Designing a nanobody against a ToxN/AbiQ family toxin

How can a binder grip a surface that is both oily and charged? This site on a type III toxin-antitoxin system ToxN/AbiQ family toxin from Lactococcus lactis is mostly helical, with aromatic rings lying among acidic side chains and lysines. A binder must cover the rings without burying charges that have no partner.

Target sequence: MDLYQAKDDYLTALKKYDSRVLVNYHGKILRPYYFLKTEIEGQQYAIPFPSPKANVRFNPFTQIYINGKDQKQGRLFLLNMIPFESQAFHKIEFKKIANDIGFKYATLLDEQKDAILKQQNIIQRKALNIYKARYNKNHYKYEMLQKNACDFKGLAQISKQYIQGNNKKNKNHLFSKQKMKVGKTWLLI

Starting nanobody (VHH): DVQLVESGGGLVQPGGSLRLSCAASGRTSSIYVRGWFRQAPGKAREFVVAIFRGGNTFDAVSLEGRFTISRDNAKNTVYLQINSLRPEDTAVYYCASLTRGYFSNRVRPSHFDYWGQGTLVTVSS

This is the structural model for those sequences.
């Protein structure tokens, strides 16, 4: 299991459709995502970490503490999950983070990864429950979810269009070069 | 309160491969980092590779990726796979663990709390 960062052009495309899509941070530290292995209606999703400075009250229905109830270890924001596609994300590489930012942040990410691994089933169940509730008019949280949760189904269609656009671009070039952003650095893959 | 036991050392020909094992016992749930060091005759103990609890790894750049760490959590064991062995890889290989703490920019023996006895790897024709 690895943590990921969304490409800025992907987030831009999604956010044009749904303003609830979160953007990347400014500077060296970028927003991590946890990628769900289990599909929801044929689509994989990635769940964002909040901003380190987020002053949002904990909600056990829509949020999951990454490691116990320690707010310093962070949370997962289920309402803002977005479609996961490998072409739309960069894998966060531990060695690169340790060298470019520092071991303190790199070890925090490793601890968060370990804590997430221990609760993957709970995260997958809650993500599915939020997805189902988002479109169920009879759910007691329906009105709150309608206002605050991303349109997961609509975003999945935008994601497919983004991938189709990338595939056409790659097919039209003689050499295909892929880059991954870690902080300000791009890596050739 | 953690005990480490290495195994798998021996005599190997240049270009060969070897897999070292390090079994941990005691309070293993508290271990945050497991790693390998080596000490050639007359030289200082040097860092080889480490694995963190979350599964991330970090290796010494000078070893050109020839050293790979892996783990079996059910057996509380880490492995060191050594490929394309060279005579200069001849050393005593040590397993080490860190229960909790932070690294500076460089990995050093003083960062680690517990050590195994070492296992000798000799690379010779």
């Amino acid at each position: 299991m690895d943590l990921y960062q969304a490409k800025d052009d992907y987030l831009t495309a999604l956010k044009k459709y749904d303003s609830r899509v979160l953007v990347n941070y400014h500077g060296k530290i970028l927003r991590p995502y946890y990628f769900l292995k289990t599909e929801i209606e044929g689509q994989q999703y990635a769940i964002p970490f909040p901003s380190p400075k987020a002053n949002v009250r904990f909600n056990p229905f829509t949020q999951i503490y990454i490691n116990g109830k320690d707010q310093k270890q962070g949370r997962l924001f289920l309402l803002n999950m977005i479609p996961f596609e490998s072409q739309a994300f960069h894998k966060i590489e531990f060695k690169k983070i340790a060298n470019d930012i520092g071991f303190k942040y790199a070890t925090l990410l490793d601890e968060q990864k370990d804590a997430i691994l221990k609760q993957q089933n709970i995260i997958q169940r809650k993500a599915l429950n939020i997805y189902k509730a988002r479109y169920n008019k009879n759910h007691y949280k329906y009105e709150m979810l309608q206002k605050n949760a991303c349109d997961f189904k609509g975003l999945a269609q935008i994601s497919k269009q983004y991938i189709q656009g990338n595939n056409k671009k790659n097919k039209n070039h003689l050499f295909s070069k892929q880059k991954m952003k870690v902080g300000k650095t791009w890596l050739l893959i | 309160d953690v005990q480490l036991v290495e195994s798998g050392g021996g005599l190997v020909q240049p270009g060969g491969s070897l897999r070292l094992s390090c079994a941990a016992s005691g309070r293993t749930s508290s271990i945050y980092v497991r790693g390998w060091f080596r000490q050639a005759p007359g030289k200082a103990r040097e860092f080889v590779v480490a694995i963190f609890r979350g599964g991330n790894t970090f290796d010494a750049v000078s070893l050109e990726g020839r050293f790979t760490i892996s783990r079996d959590n059910a057996k509380n064991t880490v492995y060191l796979q050594i490929n394309s062995l060279r005579p200069e890889d001849t050393a005593v290989y040590y397993c080490a663990s860190l229960t909790r703490g932070y690294f500076s920019n460089r990995v050093r023996p003083s960062h680690f709390d517990y050590w195994g006895q070492g296992t000798l790897v000799t690379v010779s024709s």

Every structure and effect reported here comes from computer prediction, not measurement. Numbering runs sequentially along each chain and follows no antibody scheme. All changes are in the binder, and each mutant is built on and compared with the running best, initially the starting nanobody.

Can I order R53K without worrying about losing binding?

Prediction: No, binding likely drops. Binder R53, in CDR2, rests against target D114, whereas the lysine mutant cannot be placed reliably on the target. Both side chains are positive, so arginine's reach or broad, flat tip may matter beyond its charge.

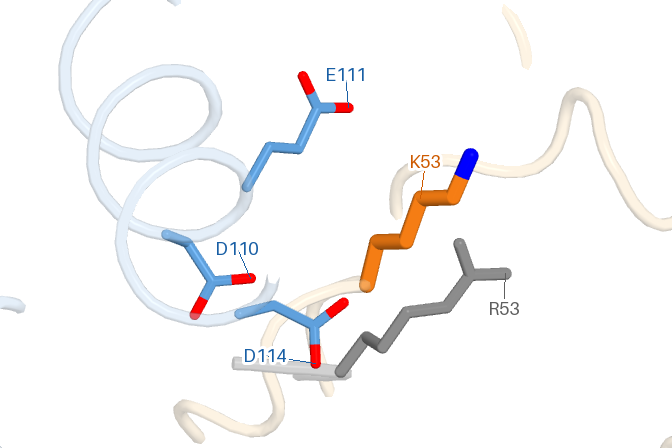
R53K near target D110, E111 and D114, with the old side chain gray, the new one orange and target residues blue, as in all close-ups. The close-ups each come from a single predicted structure, whose polar contacts are dashed; the text counts only contacts that most of the models share.

Up, down, or flat: how does R53N/F58D/Y102Q affect binding?

Prediction: Down. In the running best, binder R53 meets target D114, binder F58 in CDR2 lies against target K95 and F103, and binder Y102 in CDR3 grazes target T107. The mutant has no dependable docking. Losing a positive charge or the oily surface at 58 could each contribute.

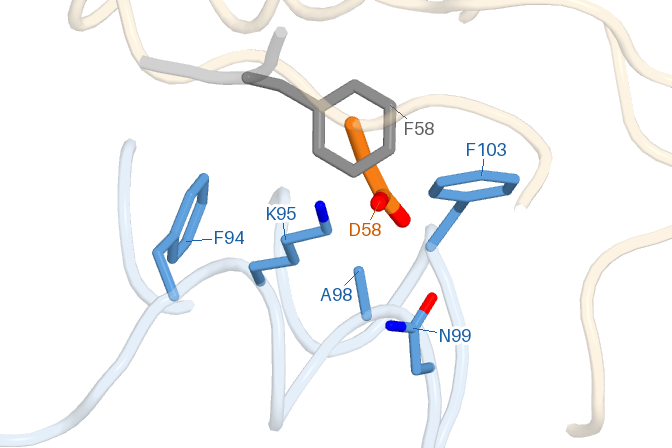
F58D with target F94, K95, A98, N99 and F103.

For binding to the target, is G54I an upgrade or a downgrade?

Prediction: A downgrade. Binder G54, in CDR2, hydrogen-bonds through its backbone to target D110. With isoleucine, the binder's placement becomes uncertain. A bulky, branched side chain may not fit where the backbone comes so close to the target helix.

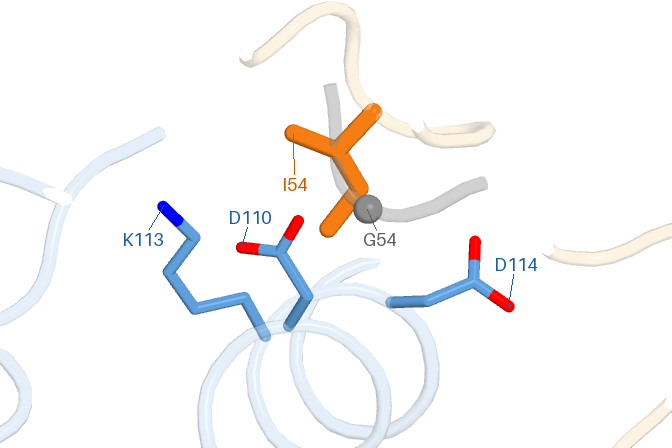
G54I with target D110, K113 and D114.

If we introduce G54F/F58D/D59N, should we expect the binder to improve?

Prediction: No, expect a decline. No convincing complex emerges. These CDR2 changes put a large ring beside the backbone bond to target D110, swap the ring touching target K95 and F103 for an acid, and remove the charge that binder D59 pairs with target K95. Any of them could be responsible.

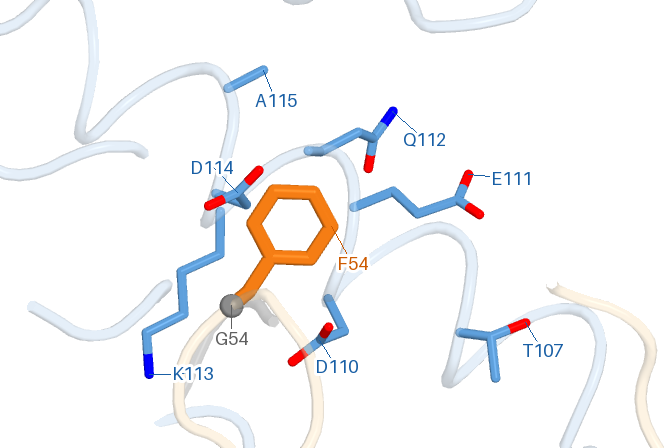
G54F, laid onto the earlier design's pose, with target T107 and D110 through A115.

True or false: relative to the running best, G54N would favor binding.

Prediction: False; it would disfavor binding. Asparagine can form hydrogen bonds, yet it yields no reliable arrangement to replace the one in which binder G54 bonds to target D110. Since polar and oily replacements both fare worse, limited room is a plausible explanation.

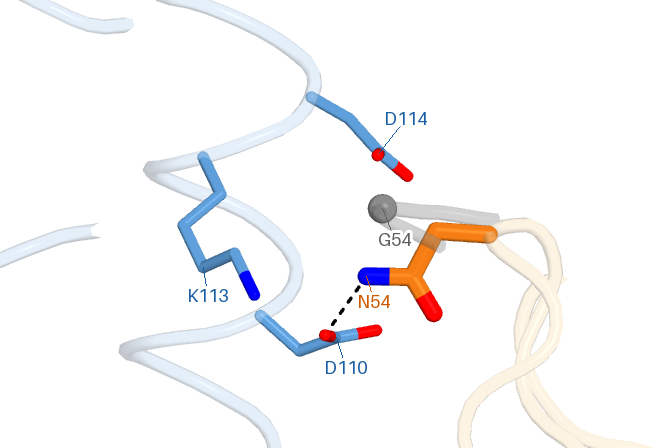
G54N with target D110, K113 and D114.

Can I order N56I and count on keeping binding?

Prediction: No, binding probably weakens. Binder N56, in CDR2, sits against target F94 and D110, hydrogen-bonding to D110 through both backbone and side chain. The isoleucine mutant finds no clear seat. Its branched hydrocarbon might suit the ring, but offers nothing polar to the charged surroundings.

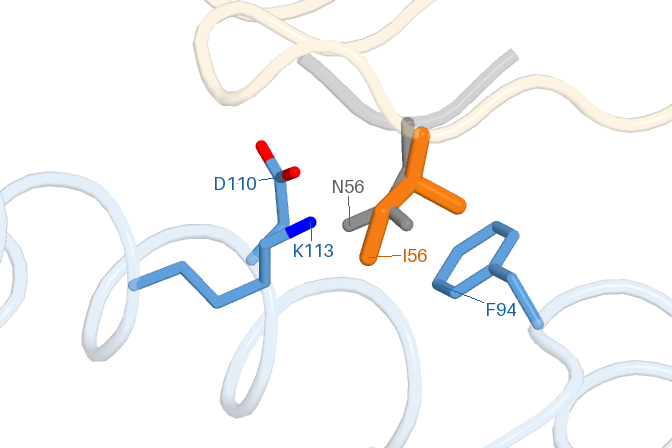
N56I with target F94, D110 and K113.

Does Y32S/N56Y/S104Y send binding up, down, or leave it flat?

Prediction: Down. Binder Y32, in CDR1, touches target T107 and E111 and hydrogen-bonds to target D110 and the T107 backbone. Serine is probably too short to do this. The new tyrosines add bulk where binder N56 bonds to target D110 and where binder S104, in CDR3, skims target F103. The resulting complex is too uncertain to separate these effects.

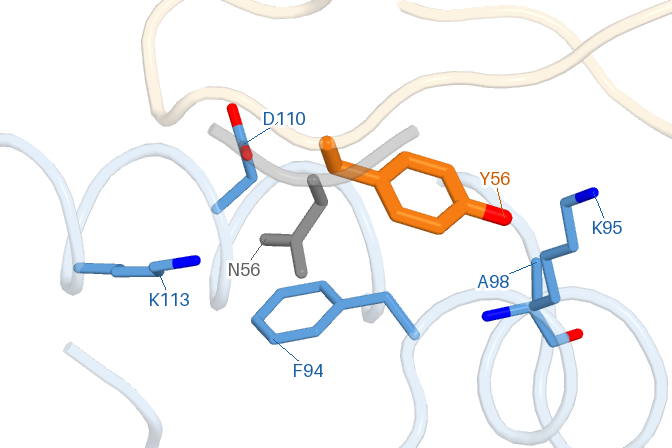
N56Y with target F94, K95, A98, D110 and K113.

Is G55P an upgrade or a downgrade for binding?

Prediction: A downgrade. Binder G55 only brushes target D110, so its contacts hardly explain why the mutant lacks a trustworthy fit. Proline restricts the backbone and may distort the CDR2 turn that presents binder residues 54 and 56.

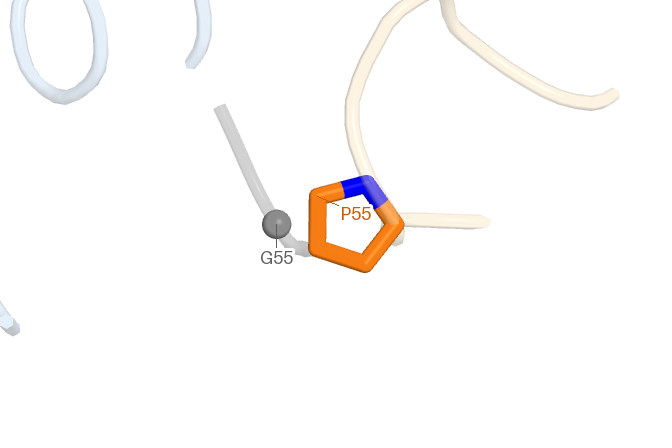
G55P, with no target residue close enough to be drawn.

Should we expect G54S/T57S/R100G to improve the binder?

Prediction: No, expect weaker binding. The changes add a small polar group beside the backbone bond to target D110, trim binder T57 where it grazes target F94, and remove the salt bridge from binder R100, in CDR3, to target E111. Docking becomes doubtful, and the serine at 54 cannot be judged separately.

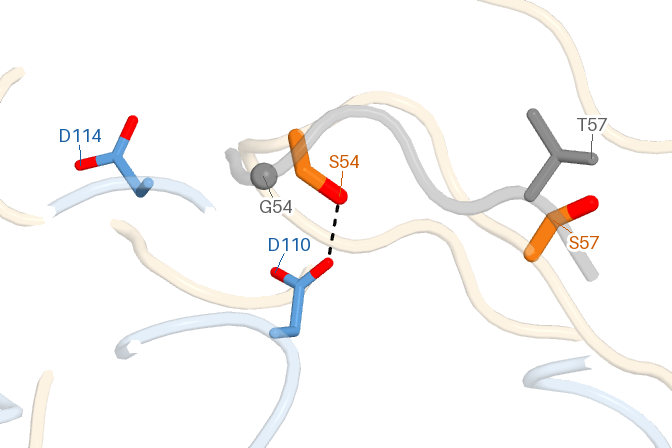
G54S and T57S with target D110 and D114.

True or false: Y32R/G54A/T57N would favor binding over the running best.

Prediction: True, by a large margin. Binder R32 trades the tyrosine's contacts for a salt bridge with target E111. Binder A54 keeps the backbone bond to target D110 and now nestles against target D110, K113 and D114, suggesting that a methyl group fits here. Binder N57 hydrogen-bonds to target K95, where threonine only skimmed target F94.

Other contacts shift too. Binder R53 gains a salt bridge with target D114 and a backbone bond to target D110, and binder V33 reaches target F103. Binder N56 loses its backbone bond to target D110, and binder F58 leaves target K95 and F103. Better charge pairing and a snugger fit may both help, but no single change can take the credit. All three carry forward in the new running best.

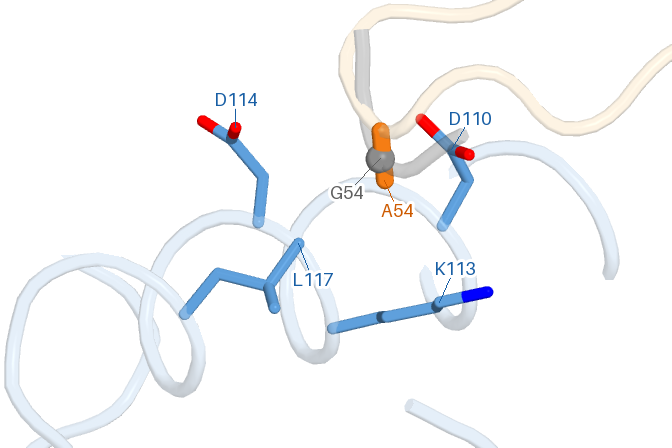
G54A with target D110, K113, D114 and L117.

Can I order S104A/N105G/V107L without risking binding?

Prediction: No, binding likely falls. In CDR3, binder S104 lightly touches target F103 and K104, while alanine makes no lasting contact. Binder N105 lies against target G102 and bonds backbone to backbone with target F103, which glycine merely grazes. Binder L107 touches that ring as valine does, and binder F58 regains contact with it as binder V33 loses it. The missing backbone bond is a plausible cause, though it is not tested alone.

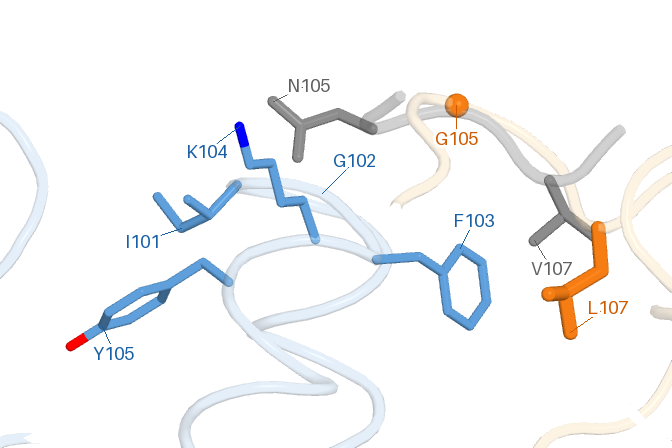
N105G and V107L with target I101, G102, F103, K104 and Y105.

Up, down, or flat: what does F52L/N56T/F103Y do to binding?

Prediction: Down, sharply. Binder F52, in CDR2, spans target F94, F103, T107 and D110, and leucine may cover less of this patch. Threonine brings branching where binder N56 meets target F94 and D110. Binder F103, in CDR3, gains a hydroxyl where it leans on target K104. The mutant has no credible placement, so the blame cannot be divided.

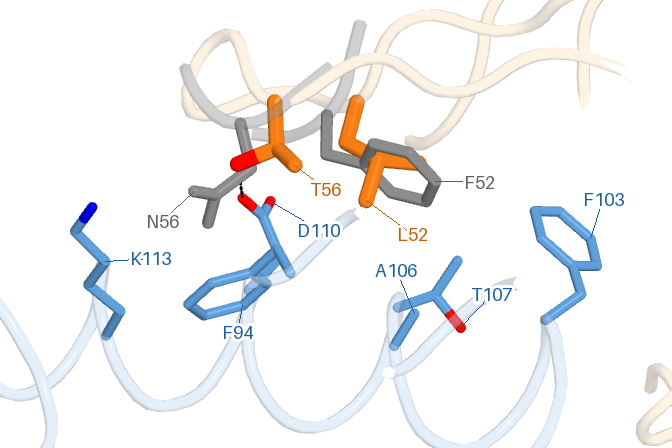
F52L and N56T with target F94, F103, A106, T107, D110 and K113.

For binding, is Y102W an upgrade or a downgrade?

Prediction: Neither; a sideways move. Binder Y102 rests on target K104, while tryptophan keeps no consistent contact with the target. That contact therefore seems to contribute little. The running best retains tyrosine.

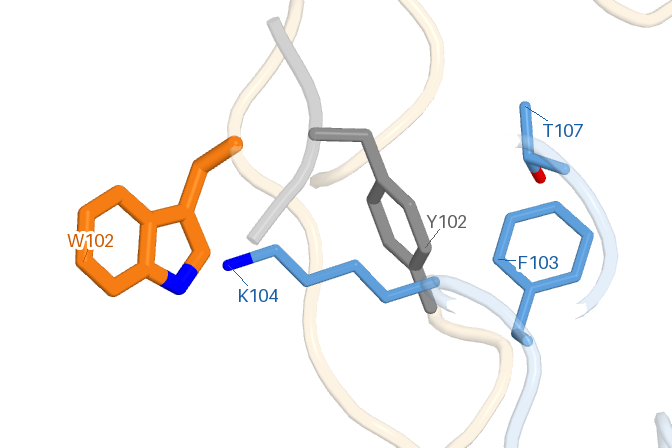
Y102W with target F103, K104 and T107.

If we introduce F58L, should we expect the binder to improve?

Prediction: Yes, improvement expected. Binder F58 now lies against target A98 and N99, and leucine keeps only the A98 contact. The contacts alone do not explain the gain, though a smaller oily side chain may settle more easily against this helix. F58L joins the running best.

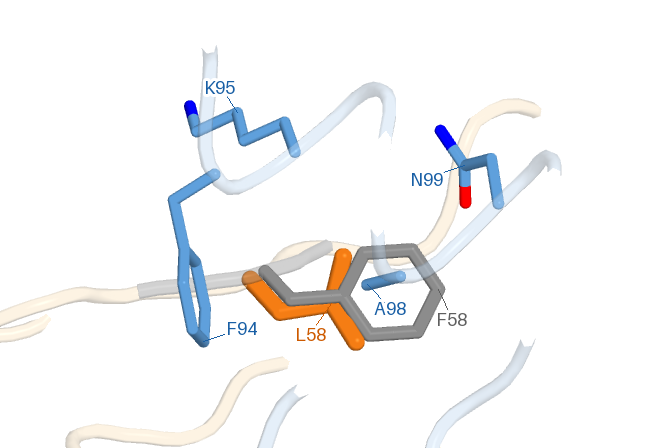
F58L with target F94, K95, A98 and N99.

True or false: relative to the running best, N56V/L58F/F103M would favor binding.

Prediction: False; it would strongly disfavor binding. Valine removes the polar group with which binder N56 bonds to target D110. Phenylalanine undoes the favorable change beside target A98. Methionine replaces the ring of binder F103, which here touches target F103, K104 and T107. No reliable complex forms, and each change may contribute.

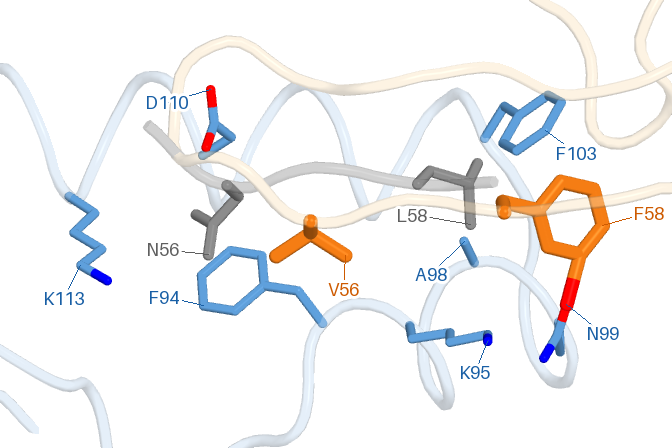
L58F and N56V with target F94, K95, A98, N99, F103, D110 and K113.

Can I order N56D/N57T/H111E without worrying about losing binding?

Prediction: Yes, binding should improve. Binder D56 stays against target F94 and trades its hydrogen bond to target D110 for a salt bridge with target K113. It also sits close to the like charge of D110, a cost the new pairing may offset. Restoring binder T57 gives up the hydrogen bond to target K95, leaving light contact with target F94 and K95. Binder E111, in CDR3, just reaches target F103, where histidine had no stable contact.

Meanwhile, binder R32 adds contact with target K69 and a salt bridge with target D70, and binder R53 settles against target E111. The added charge pairs may explain the gain, but none of the changes is isolated. All carry forward.

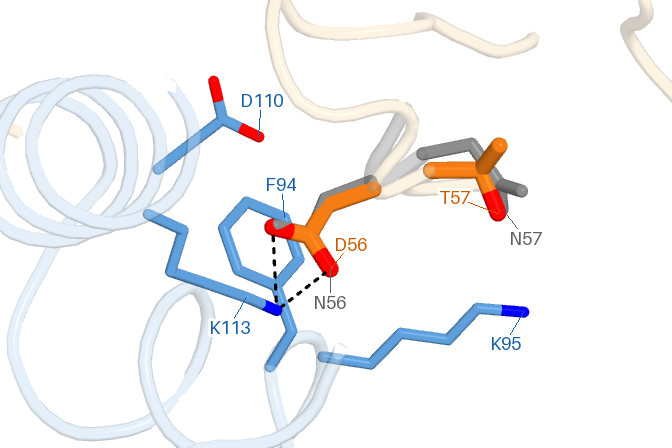
N56D and N57T with target F94, K95, D110 and K113.

This mutant is the overall best. It differs from the start by Y32R/G54A/N56D/F58L/H111E, has a confidently modelled interface, and is predicted to bind far better.

Final sequence: DVQLVESGGGLVQPGGSLRLSCAASGRTSSIRVRGWFRQAPGKAREFVVAIFRAGDTLDAVSLEGRFTISRDNAKNTVYLQINSLRPEDTAVYYCASLTRGYFSNRVRPSEFDYWGQGTLVTVSS

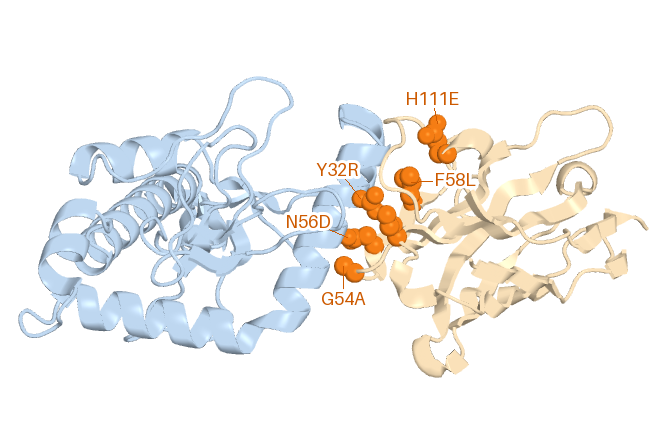
The whole final complex, with the target pale blue, the binder pale orange and side chains that differ from the start as orange spheres.

What does this target want from a binder? The predictions favor matched charges around an oily core. Binder R32 pairs with target D70 and E111, binder R53 with target D114, binder D56 with target K113, and binder D59 with target K95. In the core, binder F52 covers target F94, F103 and T107, while binder V33, L98, F103, V107 and F112 gather around target F103. Binder N105 adds hydrogen bonds to the backbone of target F103, K104 and Y105.

Shape appears to matter alongside charge. The predictions favor a very small residue at binder 54, with its backbone bonded to target D110, a compact polar or acidic one at 56, and leucine over phenylalanine at 58. Single changes argue against lysine at binder 53, isoleucine or asparagine at 54, proline at 55 and isoleucine at 56. Replacing binder F52, F103 or N105 also looks risky, although that evidence comes only from combined changes.